Q: The target is a profilin from Sordariomycetes fungi: MSLVASGNVDKGAIISAAGDSAWATTSGFTISAPEMKNIADIVNGTQAAIDKAHAEGIHVAGERFVVARIDEGNIYGRQGRSGVVISKSKQAILVGHHNETQQPGNTTKTVEGLKDYLVGQGY

The starting binder is a nanobody, numbered sequentially along its chain: QVQLVESGGGLVQSGDSLRLSCTASGRITGVILRGWYRQAPGKRRELVADIFVPGATNYADSVKGRFTISRDNTKDTVYLQMNSLKPEDTAVYYCNAGNLLYGLEYWGKGTQVTVSS

Predicted structure:
Amino acid sequence: MSLVASGNVDKGAIISAAGDSAWATTSGFTISAPEMKNIADIVNGTQAAIDKAHAEGIHVAGERFVVARIDEGNIYGRQGRSGVVISKSKQAILVGHHNETQQPGNTTKTVEGLKDYLVGQGY
Amino acid sequence: QVQLVESGGGLVQSGDSLRLSCTASGRITGVILRGWYRQAPGKRRELVADIFVPGATNYADSVKGRFTISRDNTKDTVYLQMNSLKPEDTAVYYCNAGNLLYGLEYWGKGTQVTVSS
Repeated sequence: MSLVASGNVDKGAIISAAGDSAWATTSGFTISAPEMKNIADIVNGTQAAIDKAHAEGIHVAGERFVVARIDEGNIYGRQGRSGVVISKSKQAILVGHHNETQQPGNTTKTVEGLKDYLVGQGY
Repeated sequence: QVQLVESGGGLVQSGDSLRLSCTASGRITGVILRGWYRQAPGKRRELVADIFVPGATNYADSVKGRFTISRDNTKDTVYLQMNSLKPEDTAVYYCNAGNLLYGLEYWGKGTQVTVSS
């Protein structure tokens, strides 16, 4: 079970649910401290962050994504034909990016599947 | 190349304690989940306990309250303290380290634990 080995995620990261630490990232996919905090605020339900994300989009690893949807613990963003899927477990936030050759639905299934695996382990 | 080396197995009597150690040789990057599995003869390998990077732990129901997983990051070592051992704990115990980003898994060669009645 993994993000990148699935073939549905070309770049990814695993960060703390509090948004204060990056535990693993693919090369060149550095999510900055302000980006991590904003992502955490959104997935943890901070309404001001959610509103701003809908109004202005979000930044992930220096790139801006338009928010297609935010629901409980998930963010779905788009940048042209590429995009990002973000899903929170109890302990972690999973970030998966897909390029234009990858299907967004498969990326979603992969990221949320790994989140479900962690949740099933109590993480 | 990363190698995981288990130690601390052996033959003990029911009610005894053992402490297993699993030390990583080489650099483990991106590993966020470390754990212990066991396999008894004729049975599938089963999760015993694992530990997540921030320190959260998870245990199989059969060992809760008796086993404790912990880690020492300065030594790249994960421990399994096994108290109140029972004959049904007899198995080969394997340590594992998982990189969930890339799907890399590392396994030790295993250490035998035998609990006599």

Where do they meet?

A: The target offers its N-terminal loop, strands bearing Ile14 and Trp23, the loop at Gln91, and a helix running from Leu114 toward the terminal Tyr123. The binder's CDR1 and CDR2 lie around Trp23 and Tyr123, while CDR3 follows Leu3 and Val4. Every structure and effect described here is computed, not measured.

Q: With that design as the template, does binding survive isoleucine in place of the binder's Gly103?

A: No, it is predicted to weaken sharply. This CDR3 glycine only grazes the target's Met1 and Ser2, and the mutant has no reliable placement. A branched side chain may crowd or stiffen the loop.

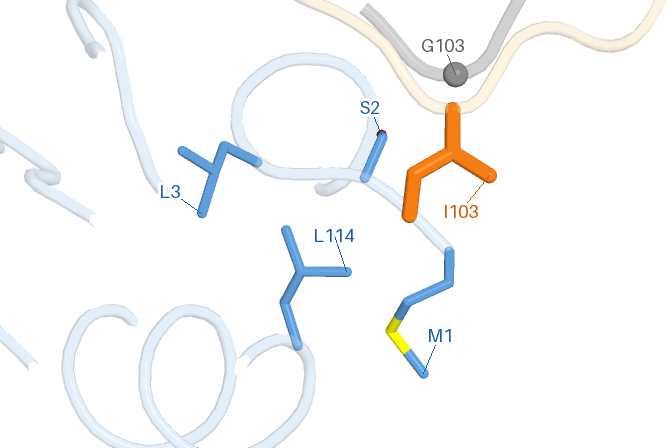
Isoleucine in place of Gly103, overlaid on the template's pose near Met1 and Ser2, with the old residue gray, the new orange and the target blue. These views use one predicted model apiece and draw its polar contacts as dashes; the text counts only contacts that most of the models share.

Q: Does histidine in place of Phe52 reduce the binder's hold?

A: Yes, the predicted hold is reduced. Phe52, in CDR2, nestles among the target's Trp23, Gln91, Ala92, Leu118 and Tyr123. Histidine leaves the pose uncertain, perhaps because its smaller, polar ring suits this largely hydrophobic pocket poorly.

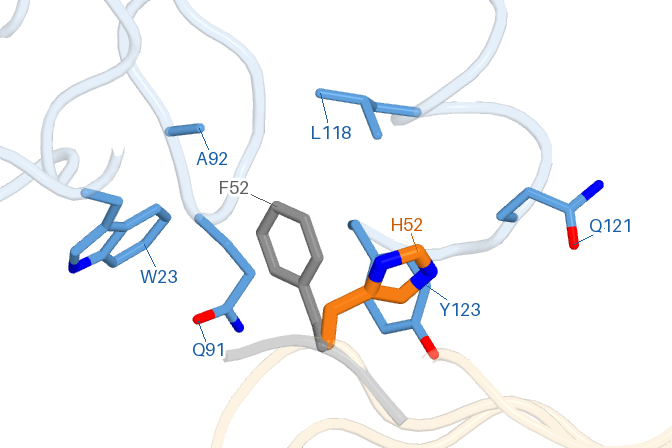
Histidine in place of Phe52, overlaid on the template's pose by the target's Trp23, Leu118 and Tyr123.

Q: If we put leucine in place of Phe52, do we lose affinity?

A: Yes, predicted affinity falls steeply, and no dependable pose emerges. Leucine is hydrophobic too, so the pocket probably also needs phenylalanine's size and flat face.

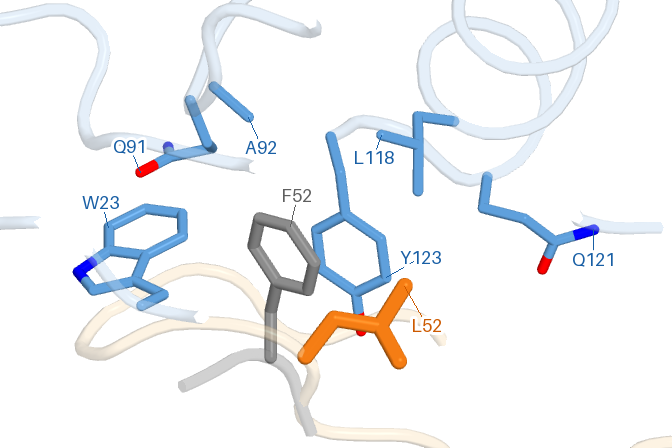
Leucine in place of Phe52, overlaid on the template's pose among the target's Trp23, Ala92 and Tyr123.

Q: Is binding diminished with aspartate in place of Gly30, proline in place of Ile51 and valine in place of Gly103?

A: Yes, greatly, in the prediction. The original residues lightly touch the target's Ala24, Tyr123 and N-terminus, respectively, and the mutant cannot be placed with confidence. Proline could distort CDR2, and valine is branched like the earlier isoleucine, but the effects are inseparable.

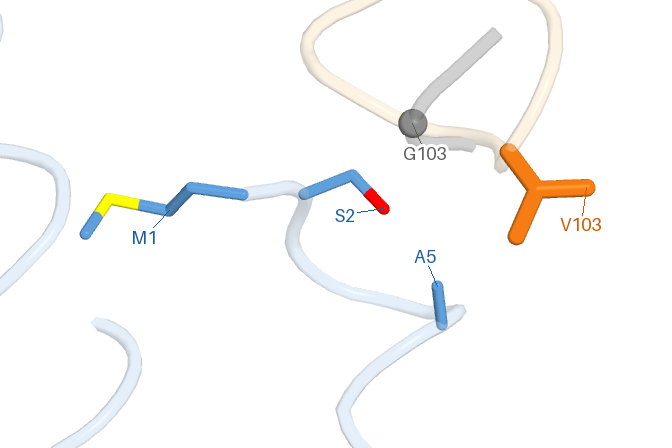
Valine in place of Gly103, with the target's Met1, Ser2 and Ala5.

Q: Is affinity enhanced by asparagine in place of Gly30, isoleucine in place of Val31 and asparagine in place of Phe52?

A: No, it is expected to be much diminished. Gly30 and Val31 make little or no contact, and the mutant's pose is unresolved. Losing the Phe52 ring is a plausible cause, though this mutant does not isolate it.

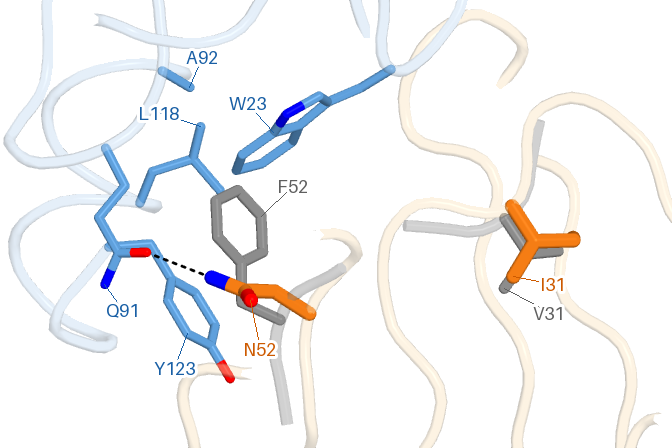
Asparagine in place of Phe52 and isoleucine in place of Val31, with the target's Trp23, Leu118 and Tyr123.

Q: Does binding survive glycine in place of Leu100?

A: No, modelled binding weakens drastically. This CDR3 leucine rests against the target's Leu114 and forms a backbone hydrogen bond with Leu3. Glycine gives no trustworthy pose, presumably because it removes the packing and loosens that backbone.

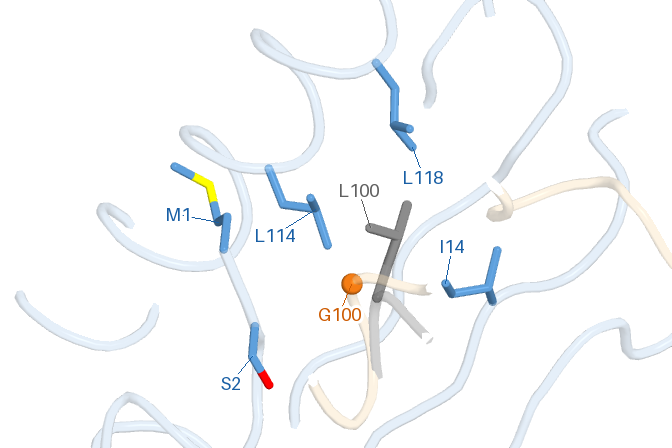
Glycine in place of Leu100, with the target's Ile14, Leu114 and Leu118.

Q: Is the hold reduced by tyrosine in place of Phe52 and serine in place of both Leu100 and Tyr102?

A: Yes, the computed hold drops a long way, leaving no settled pose. The serines strip away side chains that cover the target's Leu114, Val4 and Thr26, while tyrosine adds a hydroxyl to the pocket. Tyrosine's own effect remains unknown.

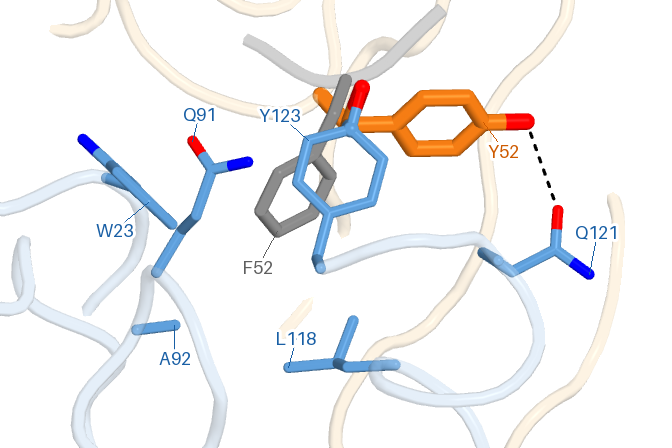
Tyrosine in place of Phe52, with the target's Trp23, Gln121 and Tyr123.

Q: Do we lose affinity with asparagine in place of Gly30, valine in place of Ile32 and isoleucine in place of Leu101?

A: No, we are predicted to gain it, and this mutant becomes the template. In CDR1, Asn30 packs against the target's Ala24 and hydrogen-bonds to the Thr25 backbone, while Val32 keeps Trp23 but loses Ile14. In CDR3, Ile101 retains the backbone bonds to Leu3 and Val4, and trades Gly12, Thr25 and Thr26 for Ile14. The new hydrogen bond may help, but the credit belongs to the group.

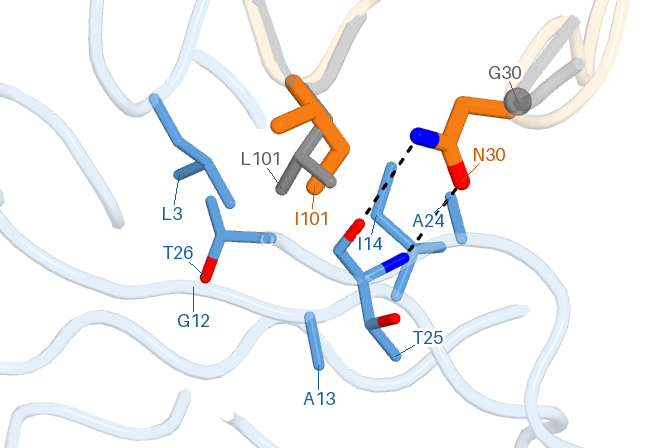
Isoleucine in place of Leu101 and asparagine in place of Gly30, with the target's Ile14, Ala24 and Thr25.

Q: Is binding diminished with aspartate in place of Thr57, valine in place of Leu100 and asparagine in place of Ile101?

A: Yes, severely, by prediction, and the pose becomes uncertain. Thr57 only brushes the target's Tyr123. Valine shortens the reach toward Leu114, and asparagine brings a polar group to Ala13, Ile14 and Ala24. Any of these changes could contribute.

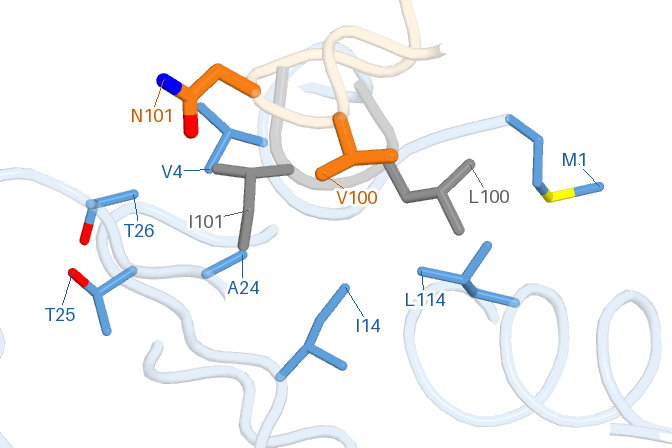
Asparagine in place of Ile101 and valine in place of Leu100, overlaid on the template's pose near the target's Ile14, Ala24 and Leu114.

Q: Does glycine in place of Thr57 alone enhance affinity?

A: No, predicted affinity is far lower, with no convincing pose. The faint contact with the target's Tyr123 does not explain this. Threonine may help CDR2 keep its shape.

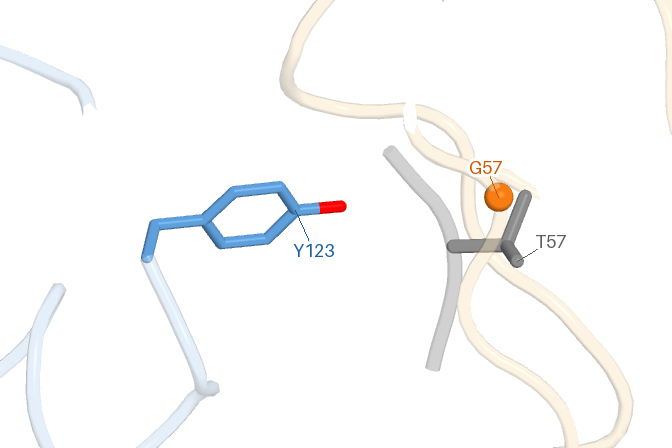
Glycine in place of Thr57, with the target's Tyr123.

Q: Does binding survive glycine in place of Pro54?

A: Yes, and the prediction improves, so this change joins the template. Proline packs against the target's Trp23, which glycine scarcely reaches, but the binder's Val32 gains contact with Ile14. A more flexible CDR2 turn may let its neighbors settle better.

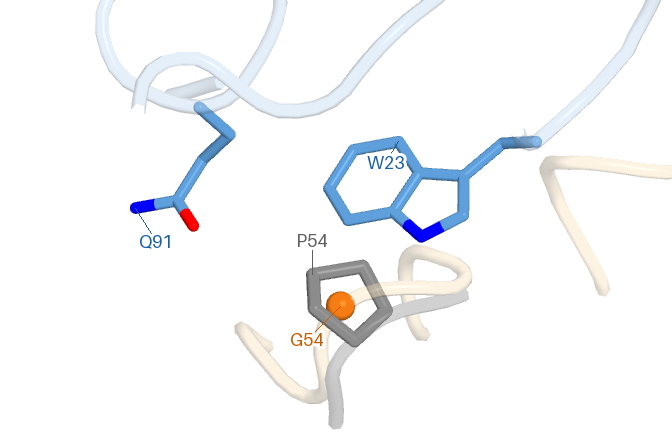
Glycine in place of Pro54, with the target's Trp23 and Gln91.

Q: Does arginine in place of Gly98 reduce the hold?

A: No, the modelled hold becomes firmer, and the template takes this change too. Gly98, at the start of CDR3, has no lasting target contact. Arginine is long enough to hydrogen-bond to Tyr117 on the target's helix, which probably explains the gain.

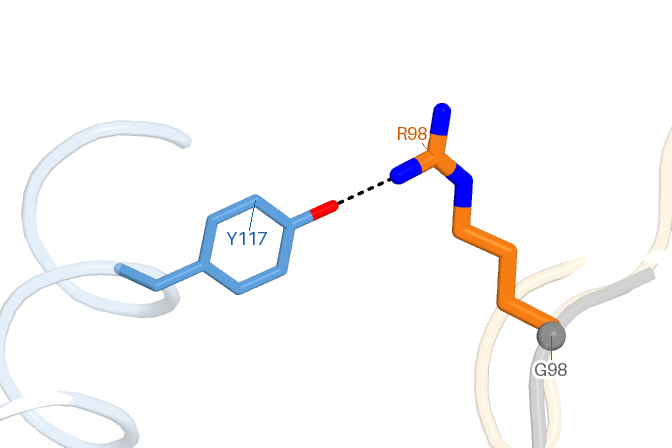
Arginine in place of Gly98, with the target's Tyr117.

Q: If we put arginine in place of Leu100, do we lose affinity?

A: Yes, computed affinity falls heavily. Leu100 now lies against the target's Leu114 and Tyr117, and arginine yields no credible pose. Together with the glycine result, this suggests a need for hydrophobic bulk.

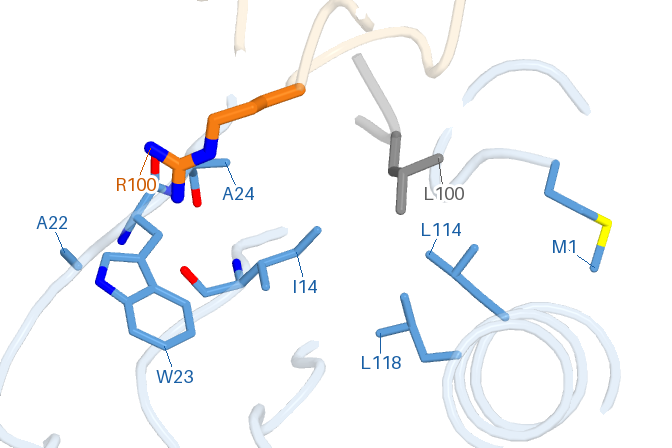
Arginine in place of Leu100, overlaid on the template's pose near the target's Ile14, Leu114 and Leu118.

Q: Is binding diminished with methionine in place of Leu33, leucine in place of Ala56 and histidine in place of Gly103?

A: Yes, the predicted loss is large. Leu56 adds contact with the target's Lys90, the backbones of Leu56 and Gly54 bond to Gln91, and His103 bonds to the Met1 backbone. However, Met33 keeps only Tyr123, losing Tyr117, and Ile101 loses the Thr25 contact it has in the current template. The additions apparently fail to compensate, though no single change can be blamed.

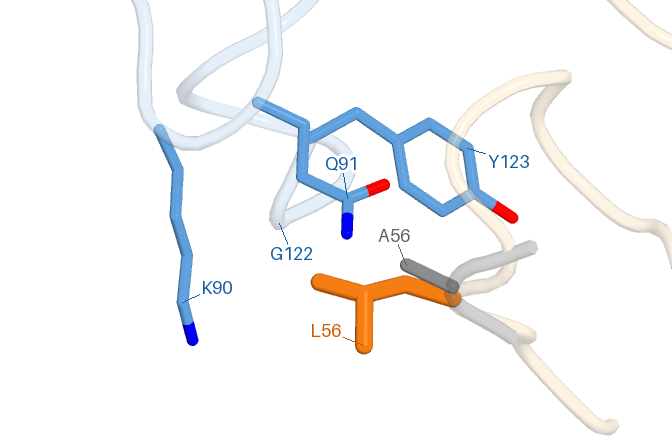
Leucine in place of Ala56, with the target's Lys90, Gln91 and Tyr123.

Q: Does threonine in place of Gly103 enhance affinity?

A: No, expected affinity is diminished. Threonine turns a glancing contact into a hydrogen bond with the target's Ser2, so contacts do not explain the loss. Every replacement here accompanies a decline, suggesting that the loop needs glycine's compactness or flexibility.

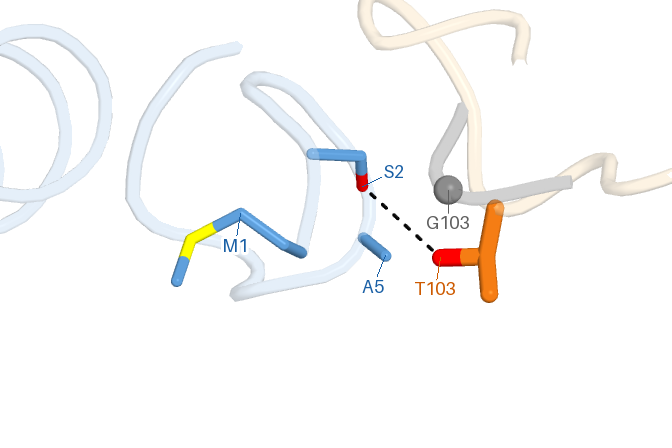
Threonine in place of Gly103, with the target's Met1, Ser2 and Ala5.

Q: Does binding survive tryptophan in place of Gly54?

A: No, it weakens greatly in the prediction. Where glycine just skims the target's Trp23, tryptophan packs against Trp23, Gln91 and Tyr123 and hydrogen-bonds to Gln91. The binder's Thr57 gains a backbone bond to Tyr123, but Leu33 and Asp50 lose their packing there, and Asp50 its backbone bond. The bulky ring seems to disturb the existing grip on Tyr123.

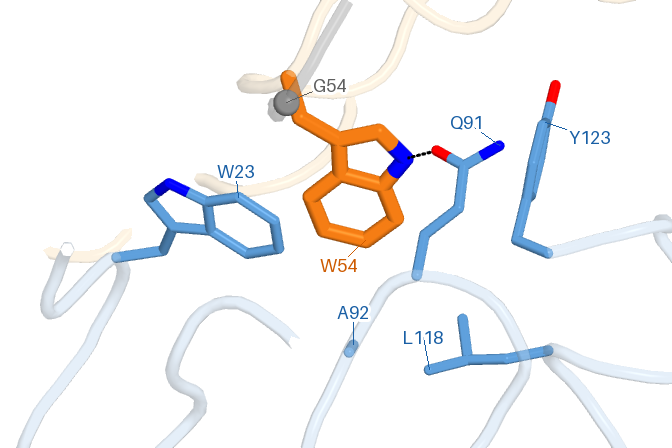
Tryptophan in place of Gly54, with the target's Trp23, Gln91 and Tyr123.

Q: Does asparagine in place of Phe52, on its own, reduce the hold?

A: Yes, the predicted hold is far weaker, with no reliable pose. A small polar amide probably cannot replace the ring between the target's Trp23, Leu118 and Tyr123.

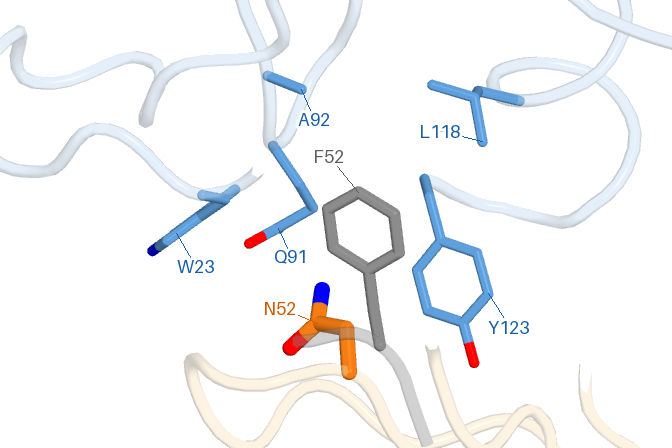
Asparagine in place of Phe52, overlaid on the template's pose among the target's Trp23, Leu118 and Tyr123.

Q: Which design comes out best overall?

A: The template carrying Asn30, Val32, Gly54, Arg98 and Ile101, which has a confidently modelled interface and is predicted to bind far better than the starting design.

Its sequence is: QVQLVESGGGLVQSGDSLRLSCTASGRITNVVLRGWYRQAPGKRRELVADIFVGGATNYADSVKGRFTISRDNTKDTVYLQMNSLKPEDTAVYYCNARNLIYGLEYWGKGTQVTVSS

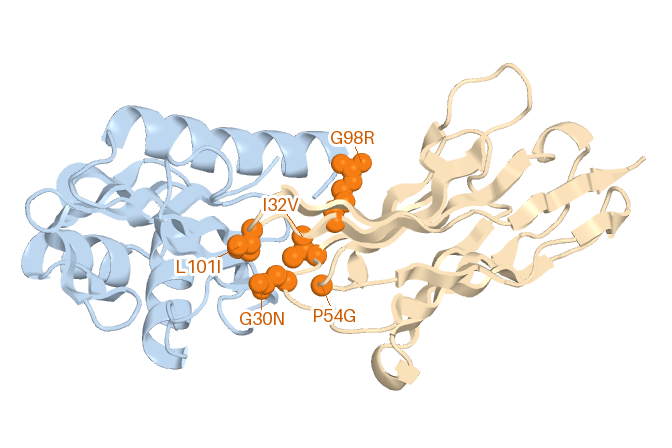
The final complex, with the target pale blue, the binder pale orange and the side chains that differ from the start as orange spheres.

Q: What does this target want from a binder?

A: The predictions favor phenylalanine at binder position 52, in the pocket between the target's Trp23, Leu118 and Tyr123, with Leu33, Asp50, Ala56 and Asn58 gathered around Tyr123. In CDR3, they favor hydrophobic Leu100 and Ile101, bonded through their backbones to the target's N-terminal loop, and Tyr102 over Val4 and Thr26. Polar residues fit at the edges: Arg98 reaching the target's Tyr117 and, with less certain credit, Asn30 reaching the Thr25 backbone.

They also favor glycine at binder positions 54 and 103 and keeping Thr57, although these hardly touch the target. They disfavor smaller or polar replacements for Phe52, glycine or arginine at 100, and added bulk at 54 or 103, even when it brings a new hydrogen bond.